# Mutating a minibinder against a Bacillaceae DUF3168 protein

Our target was a DUF3168 domain-containing protein from Bacillaceae.

Target sequence: MNKVIEIRKAIQSAIKEAHPNVHFENAPDDAAYPYIVYNLPDSLNNGTLENFVLEVDGWDHPDNGDSTALEMMMDTVDKAMNRKTFVIAPDLFFTIYRDSRETITEKDKRLKHRRYTYQARTYGE

Starting minibinder sequence: SNVKYSKEEKEVFKKIIKALKKIDDVLSEKILKVLEKLDKDPNSKELRKELKELVKALLIVNKMIKKLLEMIAN

Co-folded model of the target and the binder:
Amino acid sequence: MNKVIEIRKAIQSAIKEAHPNVHFENAPDDAAYPYIVYNLPDSLNNGTLENFVLEVDGWDHPDNGDSTALEMMMDTVDKAMNRKTFVIAPDLFFTIYRDSRETITEKDKRLKHRRYTYQARTYGE
Amino acid sequence: SNVKYSKEEKEVFKKIIKALKKIDDVLSEKILKVLEKLDKDPNSKELRKELKELVKALLIVNKMIKKLLEMIAN
Repeated sequence: MNKVIEIRKAIQSAIKEAHPNVHFENAPDDAAYPYIVYNLPDSLNNGTLENFVLEVDGWDHPDNGDSTALEMMMDTVDKAMNRKTFVIAPDLFFTIYRDSRETITEKDKRLKHRRYTYQARTYGE
Repeated sequence: SNVKYSKEEKEVFKKIIKALKKIDDVLSEKILKVLEKLDKDPNSKELRKELKELVKALLIVNKMIKKLLEMIAN
């Protein structure tokens, strides 16, 4: 069993329940807006607990520059993940907590970008 | 069994899944509270036992949801 792959599968499934257009690491060039990209850029293992940083990015390109739909999408995704427990095996589970949310400004003012950052804390071996 | 389920039966399964997801939410929150208590009392046998039971229950709930989803897809 590969712990990182199983954690990634659980996260993919949870986000997909909230929004169908979900990509790991990179969106395709022709990805339809709005879409989500998630990443596991970092982890820390101190011998007893492995803690993953999870970044979830929402993207939208509304013609009128209105980010309301993007904000609603990000909230729905957050409700699917924040303070949830994911059980992989009887002796392996992880919990997800939101650390932060931020607006990331793009050069194209109608390109809307939000980043929610989570801690995924693993328990067991 | 070679049973293929009707649209009406699949709607019942979806209602059961919805109820199971609510139970998942409750178990998830209880696990978080036990983890918070364990941060303050890490050697508690009572809290460790409670955590193991909650994780086991959540695994069972998730397996039931998975099975029902497979039945709907059939």

Every structure and outcome here came from a structural model, so take them as plausible predictions that no experiment has checked.

## E36P+L58I

The first trial, E36P+L58I, ranked lower than the template, our name for the best design so far. Binder Glu36 had grazed target Arg83, while binder Leu58 had rested on target Thr85 and Val87. The variant could not be placed reliably. Proline may have disturbed the first helix, but we cannot separate the two mutations.

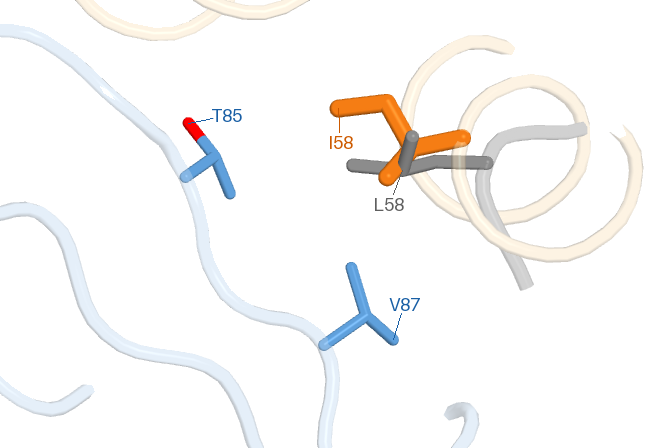
L58I beside target Thr85 and Val87, with the old side chain gray, the new one orange and target residues blue. Each close-up shows one of several predicted models, with close polar atoms joined by dashes; the text counts only contacts that most of the models share.

## L35V+L59I

L35V+L59I was inferior by the score. Binder Leu35 had lain against target Tyr123, and binder Leu59 against target Val87 and Pro90. Both replacements stayed hydrophobic, yet the docking became uncertain, perhaps because side chains that branch near the backbone fitted less well.

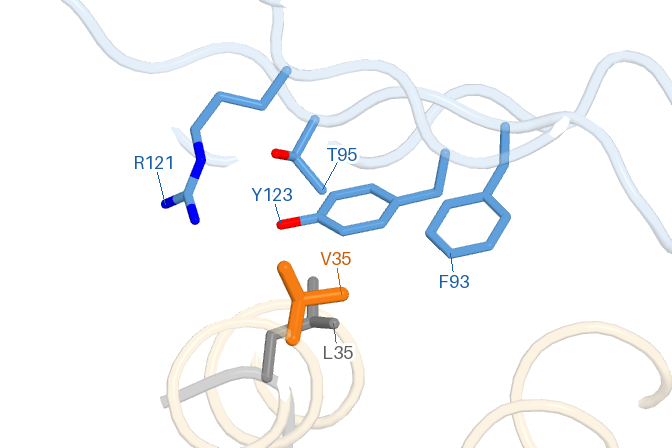
L35V among target Phe93, Thr95, Arg121 and Tyr123.

## L51F+N62P

With L51F+N62P, the design ranked far lower, and no dependable complex emerged. On the binder's second helix, Leu51 had met target Phe93, and Asn62 had just brushed target Val87. A bulky ring or a helix-breaking proline could each have been responsible.

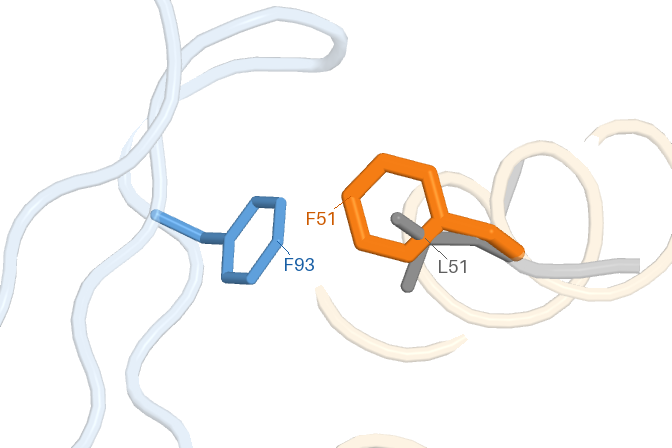
L51F near target Phe93, with the variant laid onto the template's pose.

## K21V+I31M

K21V+I31M proved far inferior by the score, leaving the binder's position unresolved. Valine could not keep the salt bridge from binder Lys21 to target Glu17. Methionine put a more flexible chain where binder Ile31 had leaned on target Thr85.

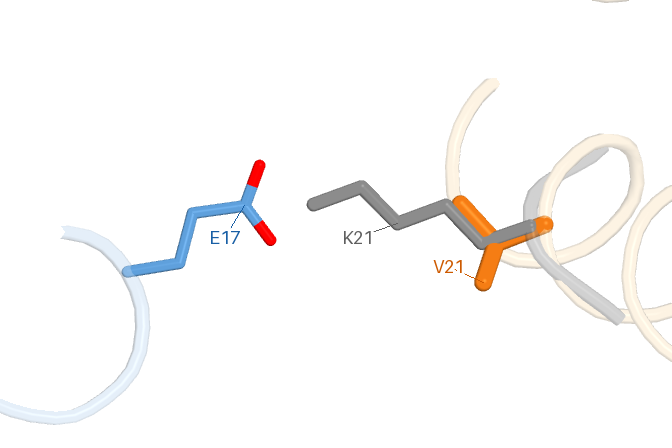
K21V near target Glu17, with the variant superimposed on the template's pose.

## K21S+E29W

Next came K21S+E29W, which ranked lower and gave no trustworthy arrangement. Notice that both mutations removed charges: binder Lys21 had paired with target Glu17, and binder Glu29 with target Arg83. Either loss may have mattered.

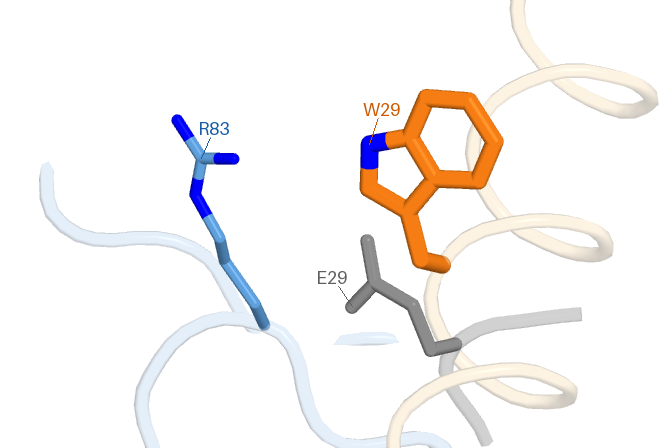
E29W beside target Arg83.

## E29Q+L51F

E29Q+L51F ranked far lower, without a clear docking. Glutamine removed the charge facing target Arg83, while phenylalanine enlarged the side chain against target Phe93. Both trials containing L51F had now fallen steeply, which suggested crowding, although neither isolated it.

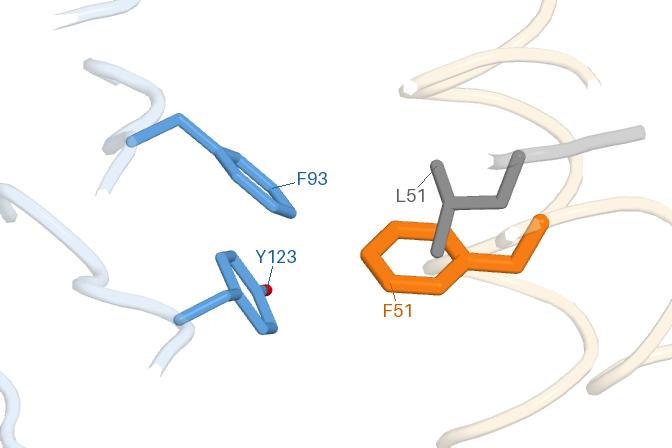
L51F beside target Phe93 and Tyr123.

## L59W+K66A

L59W+K66A ranked higher and replaced the starting design as the template. Binder Leu59 had touched target Val87 and Pro90; tryptophan kept both and added target Ile88 and Ala89. Its broad ring plausibly covered the end of that strand more fully. Binder position 66 had no lasting contact before or after, though alanine may have helped by favoring the helix.

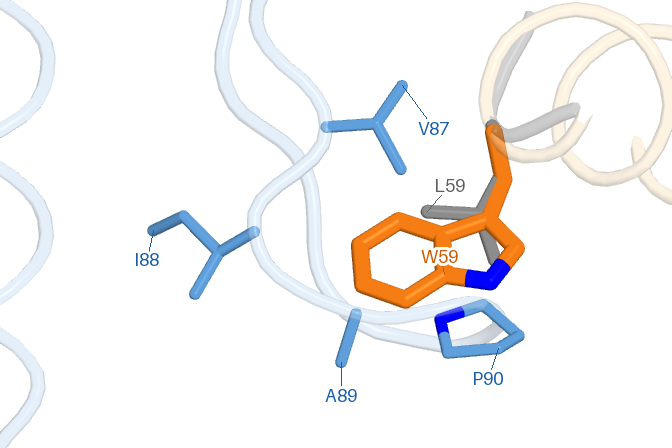
L59W against target Val87, Ile88, Ala89 and Pro90.

## S28F+E29Q

By the score, S28F+E29Q was far inferior, and its placement was unreliable. Binder Ser28 had hydrogen-bonded to the backbone of target Thr85. A phenyl ring cannot make that bond and probably lacked room, while glutamine gave up the salt bridge to target Arg83.

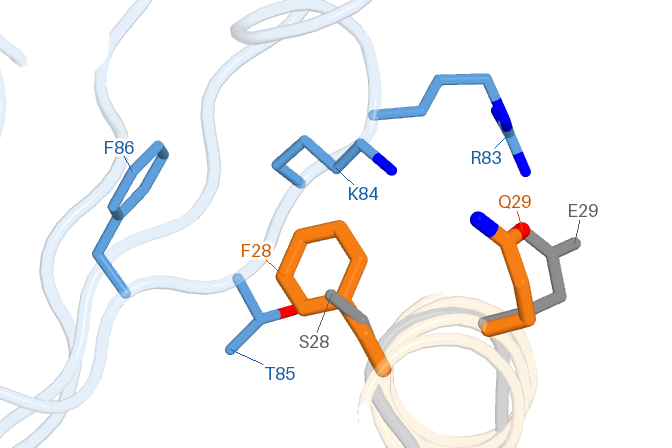
S28F+E29Q laid onto the template's pose, with target Arg83, Lys84, Thr85 and Phe86.

## E36R+L51Q

The E36R+L51Q variant ranked lower. In this template, binder Glu36 had formed a salt bridge with target Arg83, whereas arginine found no steady partner, as we might expect from like charges. Binder Gln51 still touched target Phe93, but a polar amide may have suited that ring less than leucine did.

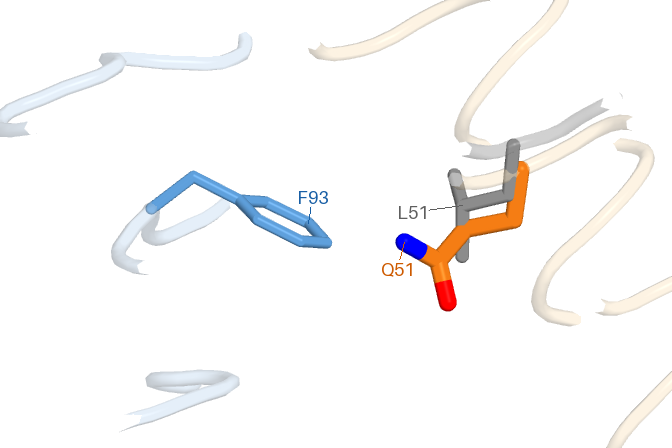
L51Q against target Phe93.

## D25W+V55L

D25W+V55L came out far lower in the ranking, with no convincing complex. Tryptophan removed the acid that had paired with target Lys84. Leucine lengthened binder Val55, which had nestled against target Val87 and Phe93, so lost charge and added bulk were both possible causes.

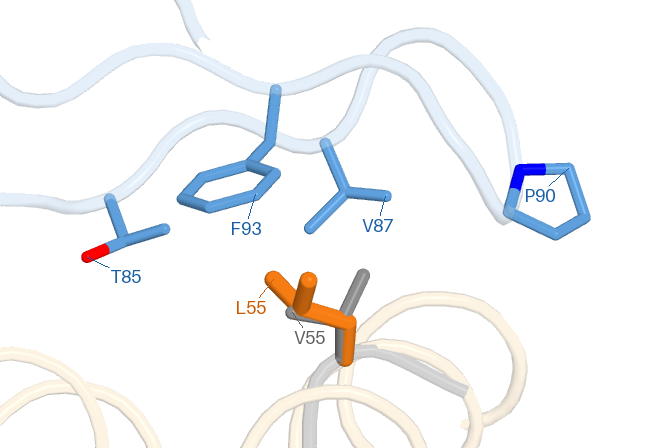
V55L among target Thr85, Val87, Pro90 and Phe93.

## L32I

On its own, L32I was superior by the score and was carried forward. Binder Leu32 had contacted target Arg83 and Thr95, while isoleucine kept only Arg83. Here we can credit a single mutation, although the contacts did not explain the gain.

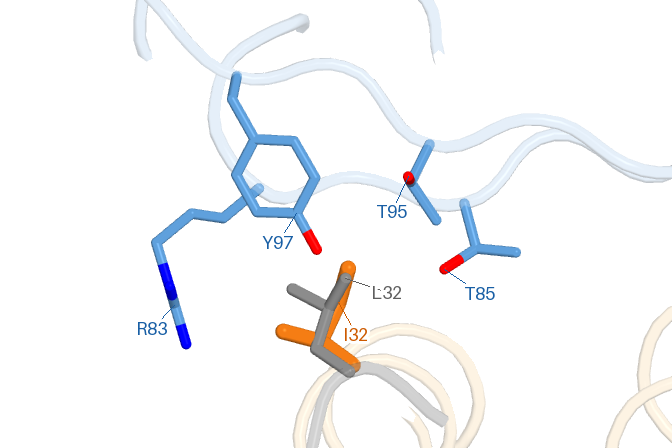
L32I among target Arg83, Thr85, Thr95 and Tyr97.

## L35K+E36Q

L35K+E36Q ranked far lower, and the binder could not be positioned with confidence. Binder Leu35 had sat against target Phe93 and Tyr123, where burying a charge was probably costly. Glutamine also removed the salt bridge from binder Glu36 to target Arg83.

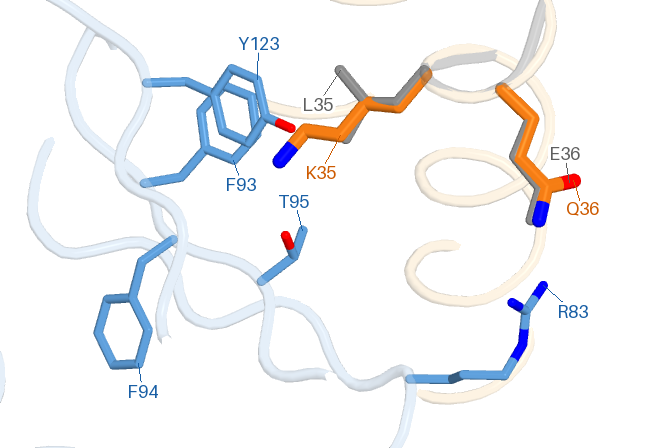
L35K+E36Q laid onto the template's pose, with target Arg83, Phe93, Phe94, Thr95 and Tyr123.

## K15A+R48Q

K15A+R48Q ranked higher and became the template. Neither original residue had held a steady contact, nor did binder Ala15. Binder Gln48, however, lay against target Thr48 and hydrogen-bonded to it, a natural role for an amide and a possible source of the gain.

The interface also shifted elsewhere. Binder Leu35 traded target Tyr123 for Leu49 and Thr95, and binder Asp39 gained a salt bridge to target Arg121. Meanwhile, binder Glu36 lost target Arg83, and binder Val55 lost target Val87.

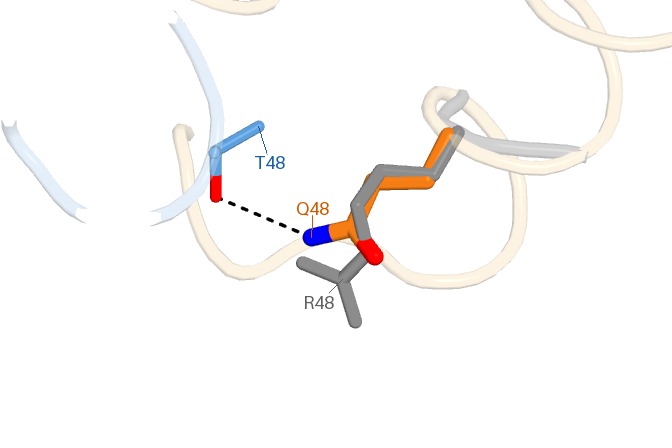
R48Q beside target Thr48, with the old binder laid onto the new pose.

## I32M+L69Q

Superior by the score, I32M+L69Q was also kept. Where binder Ile32 had touched only target Arg83, the longer methionine reached Lys84 and Thr95 as well. Binder position 69 had no stable partner in either form. The extra packing may have helped, but so might a more polar side chain outside the interface.

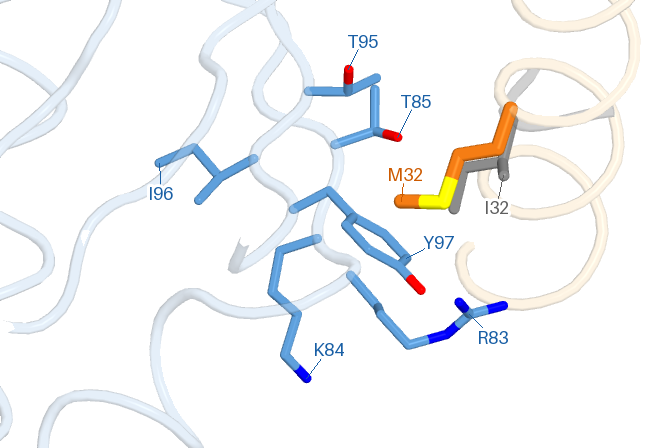
I32M among target Arg83, Lys84, Thr85, Thr95, Ile96 and Tyr97.

## S28N+L35K

S28N+L35K ranked far lower and left the docking in doubt. Binder Ser28 had only skimmed target Thr85, but binder Leu35 had been tucked against target Leu49, Phe93, Thr95 and Arg121. Lysine was the likelier cause, since it put a positive charge near both hydrophobic side chains and an arginine.

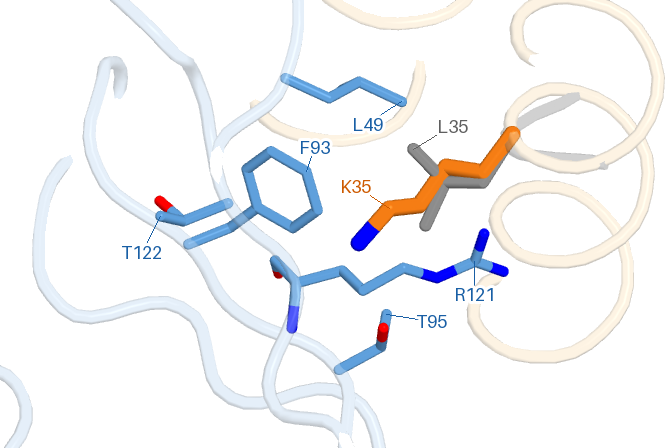
L35K laid onto the template's pose, with target Leu49, Phe93, Thr95, Arg121 and Thr122.

## M32I+L58T

M32I+L58T ranked higher, giving us a new template. The restored binder Ile32 kept target Arg83 and Thr95 and exchanged Lys84 for Tyr97. The smaller binder Thr58 retained target Val87 but let go of Thr85.

Elsewhere, binder Asp25 regained its salt bridge to target Lys84, and binder Ser28 settled against that lysine and bonded to the backbone of target Arg83. Binder Ile31 and Leu35 both lost target Phe93. Isoleucine and methionine had now each replaced the other in an improved design, so we cannot say which was preferable.

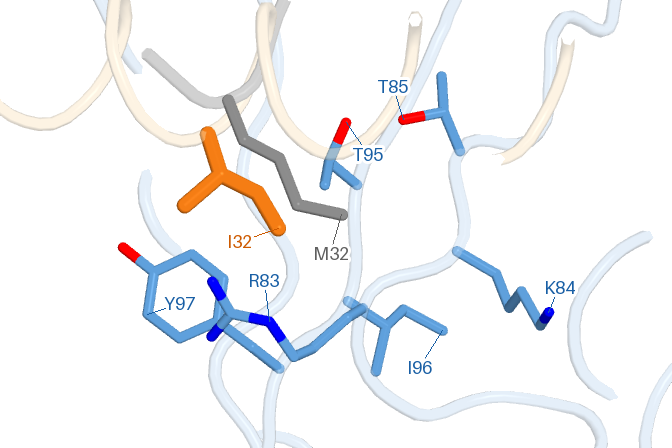
M32I among target Arg83, Lys84, Thr85, Thr95, Ile96 and Tyr97.

## L35K+P42L

L35K+P42L was far inferior by the score, with no reliable placement. Binder Leu35 had contacted target Leu49, Thr95 and Arg121, and the backbone of binder Pro42 had hydrogen-bonded to target Thr48. Losing proline may have loosened the binder's loop, but L35K had now accompanied a steep fall with three different partners.

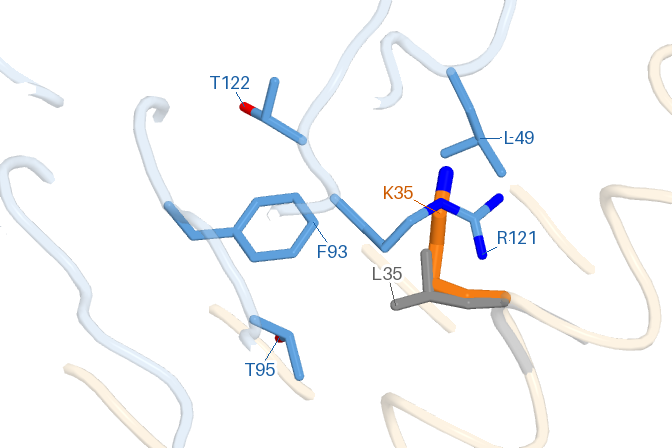
L35K superimposed on the template's pose, with target Leu49, Phe93, Thr95, Arg121 and Thr122.

## D25E+S28N

D25E+S28N ranked about level with the template, which stayed in place. Binder Glu25 lost the salt bridge to target Lys84. Binder Asn28 also left that lysine but preserved serine's hydrogen bonds to target Arg83 and Thr85.

Binder Leu35 exchanged target Arg121 for Phe93, and binder Lys56 gained target Pro90, while binder Ile32 and Leu38 lost target Thr95 and Leu49, respectively. These shifts may have balanced out. The tolerance for asparagine here also pointed to lysine as the trouble in S28N+L35K.

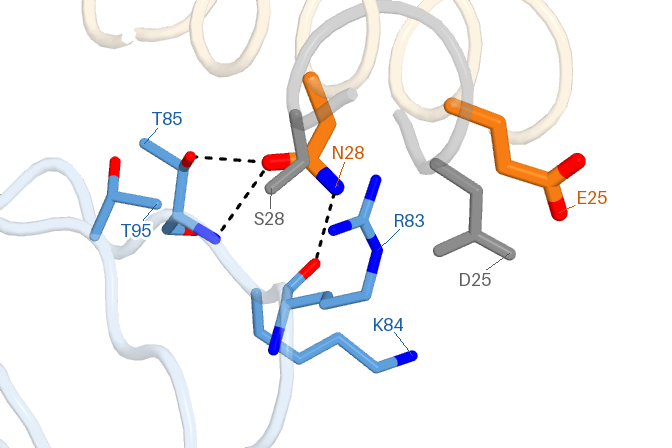
D25E+S28N beside target Arg83, Lys84, Thr85 and Thr95.

## What this target wanted from a binder

The best design came from the M32I+L58T trial and carried K15A+L32I+R48Q+L58T+L59W+K66A+L69Q. It ranked far higher than the start, and its interface was predicted with confidence.

Final sequence: SNVKYSKEEKEVFKAIIKALKKIDDVLSEKIIKVLEKLDKDPNSKELQKELKELVKATWIVNKMIAKLQEMIAN

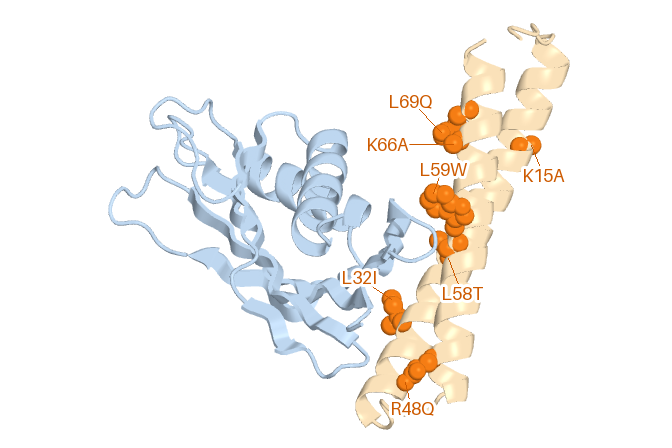
The final complex, with the target pale blue, the binder pale orange and side chains that differ from the start as orange spheres.

So what did the predictions favor? Along the binder's first helix, they favored hydrophobic side chains: Ile31 on target Thr85, isoleucine or methionine at 32 on target Arg83 and Thr95, and Leu35 and Leu38 on target Leu49. Serine or asparagine at binder position 28 supplied hydrogen bonds to the target's backbone. Binder Asp25, Glu29 and Asp39 paired with target Lys84, Arg83 and Arg121, respectively, although the first of those bridges appeared dispensable.

Further along, the backbone of binder Pro42 and the neutral, polar Gln48 met target Thr48. The favored second helix set the modest aliphatic side chains of Leu51 and Val55 against target Phe93, with Thr58 on target Val87 and a broad Trp59 across target Val87 through Pro90.

The predictions argued most consistently against lysine at binder position 35. More tentatively, since these mutations also came in pairs, they disfavored large rings at binder positions 25, 28 and 51, loss of the acid at 29, and proline within either helix.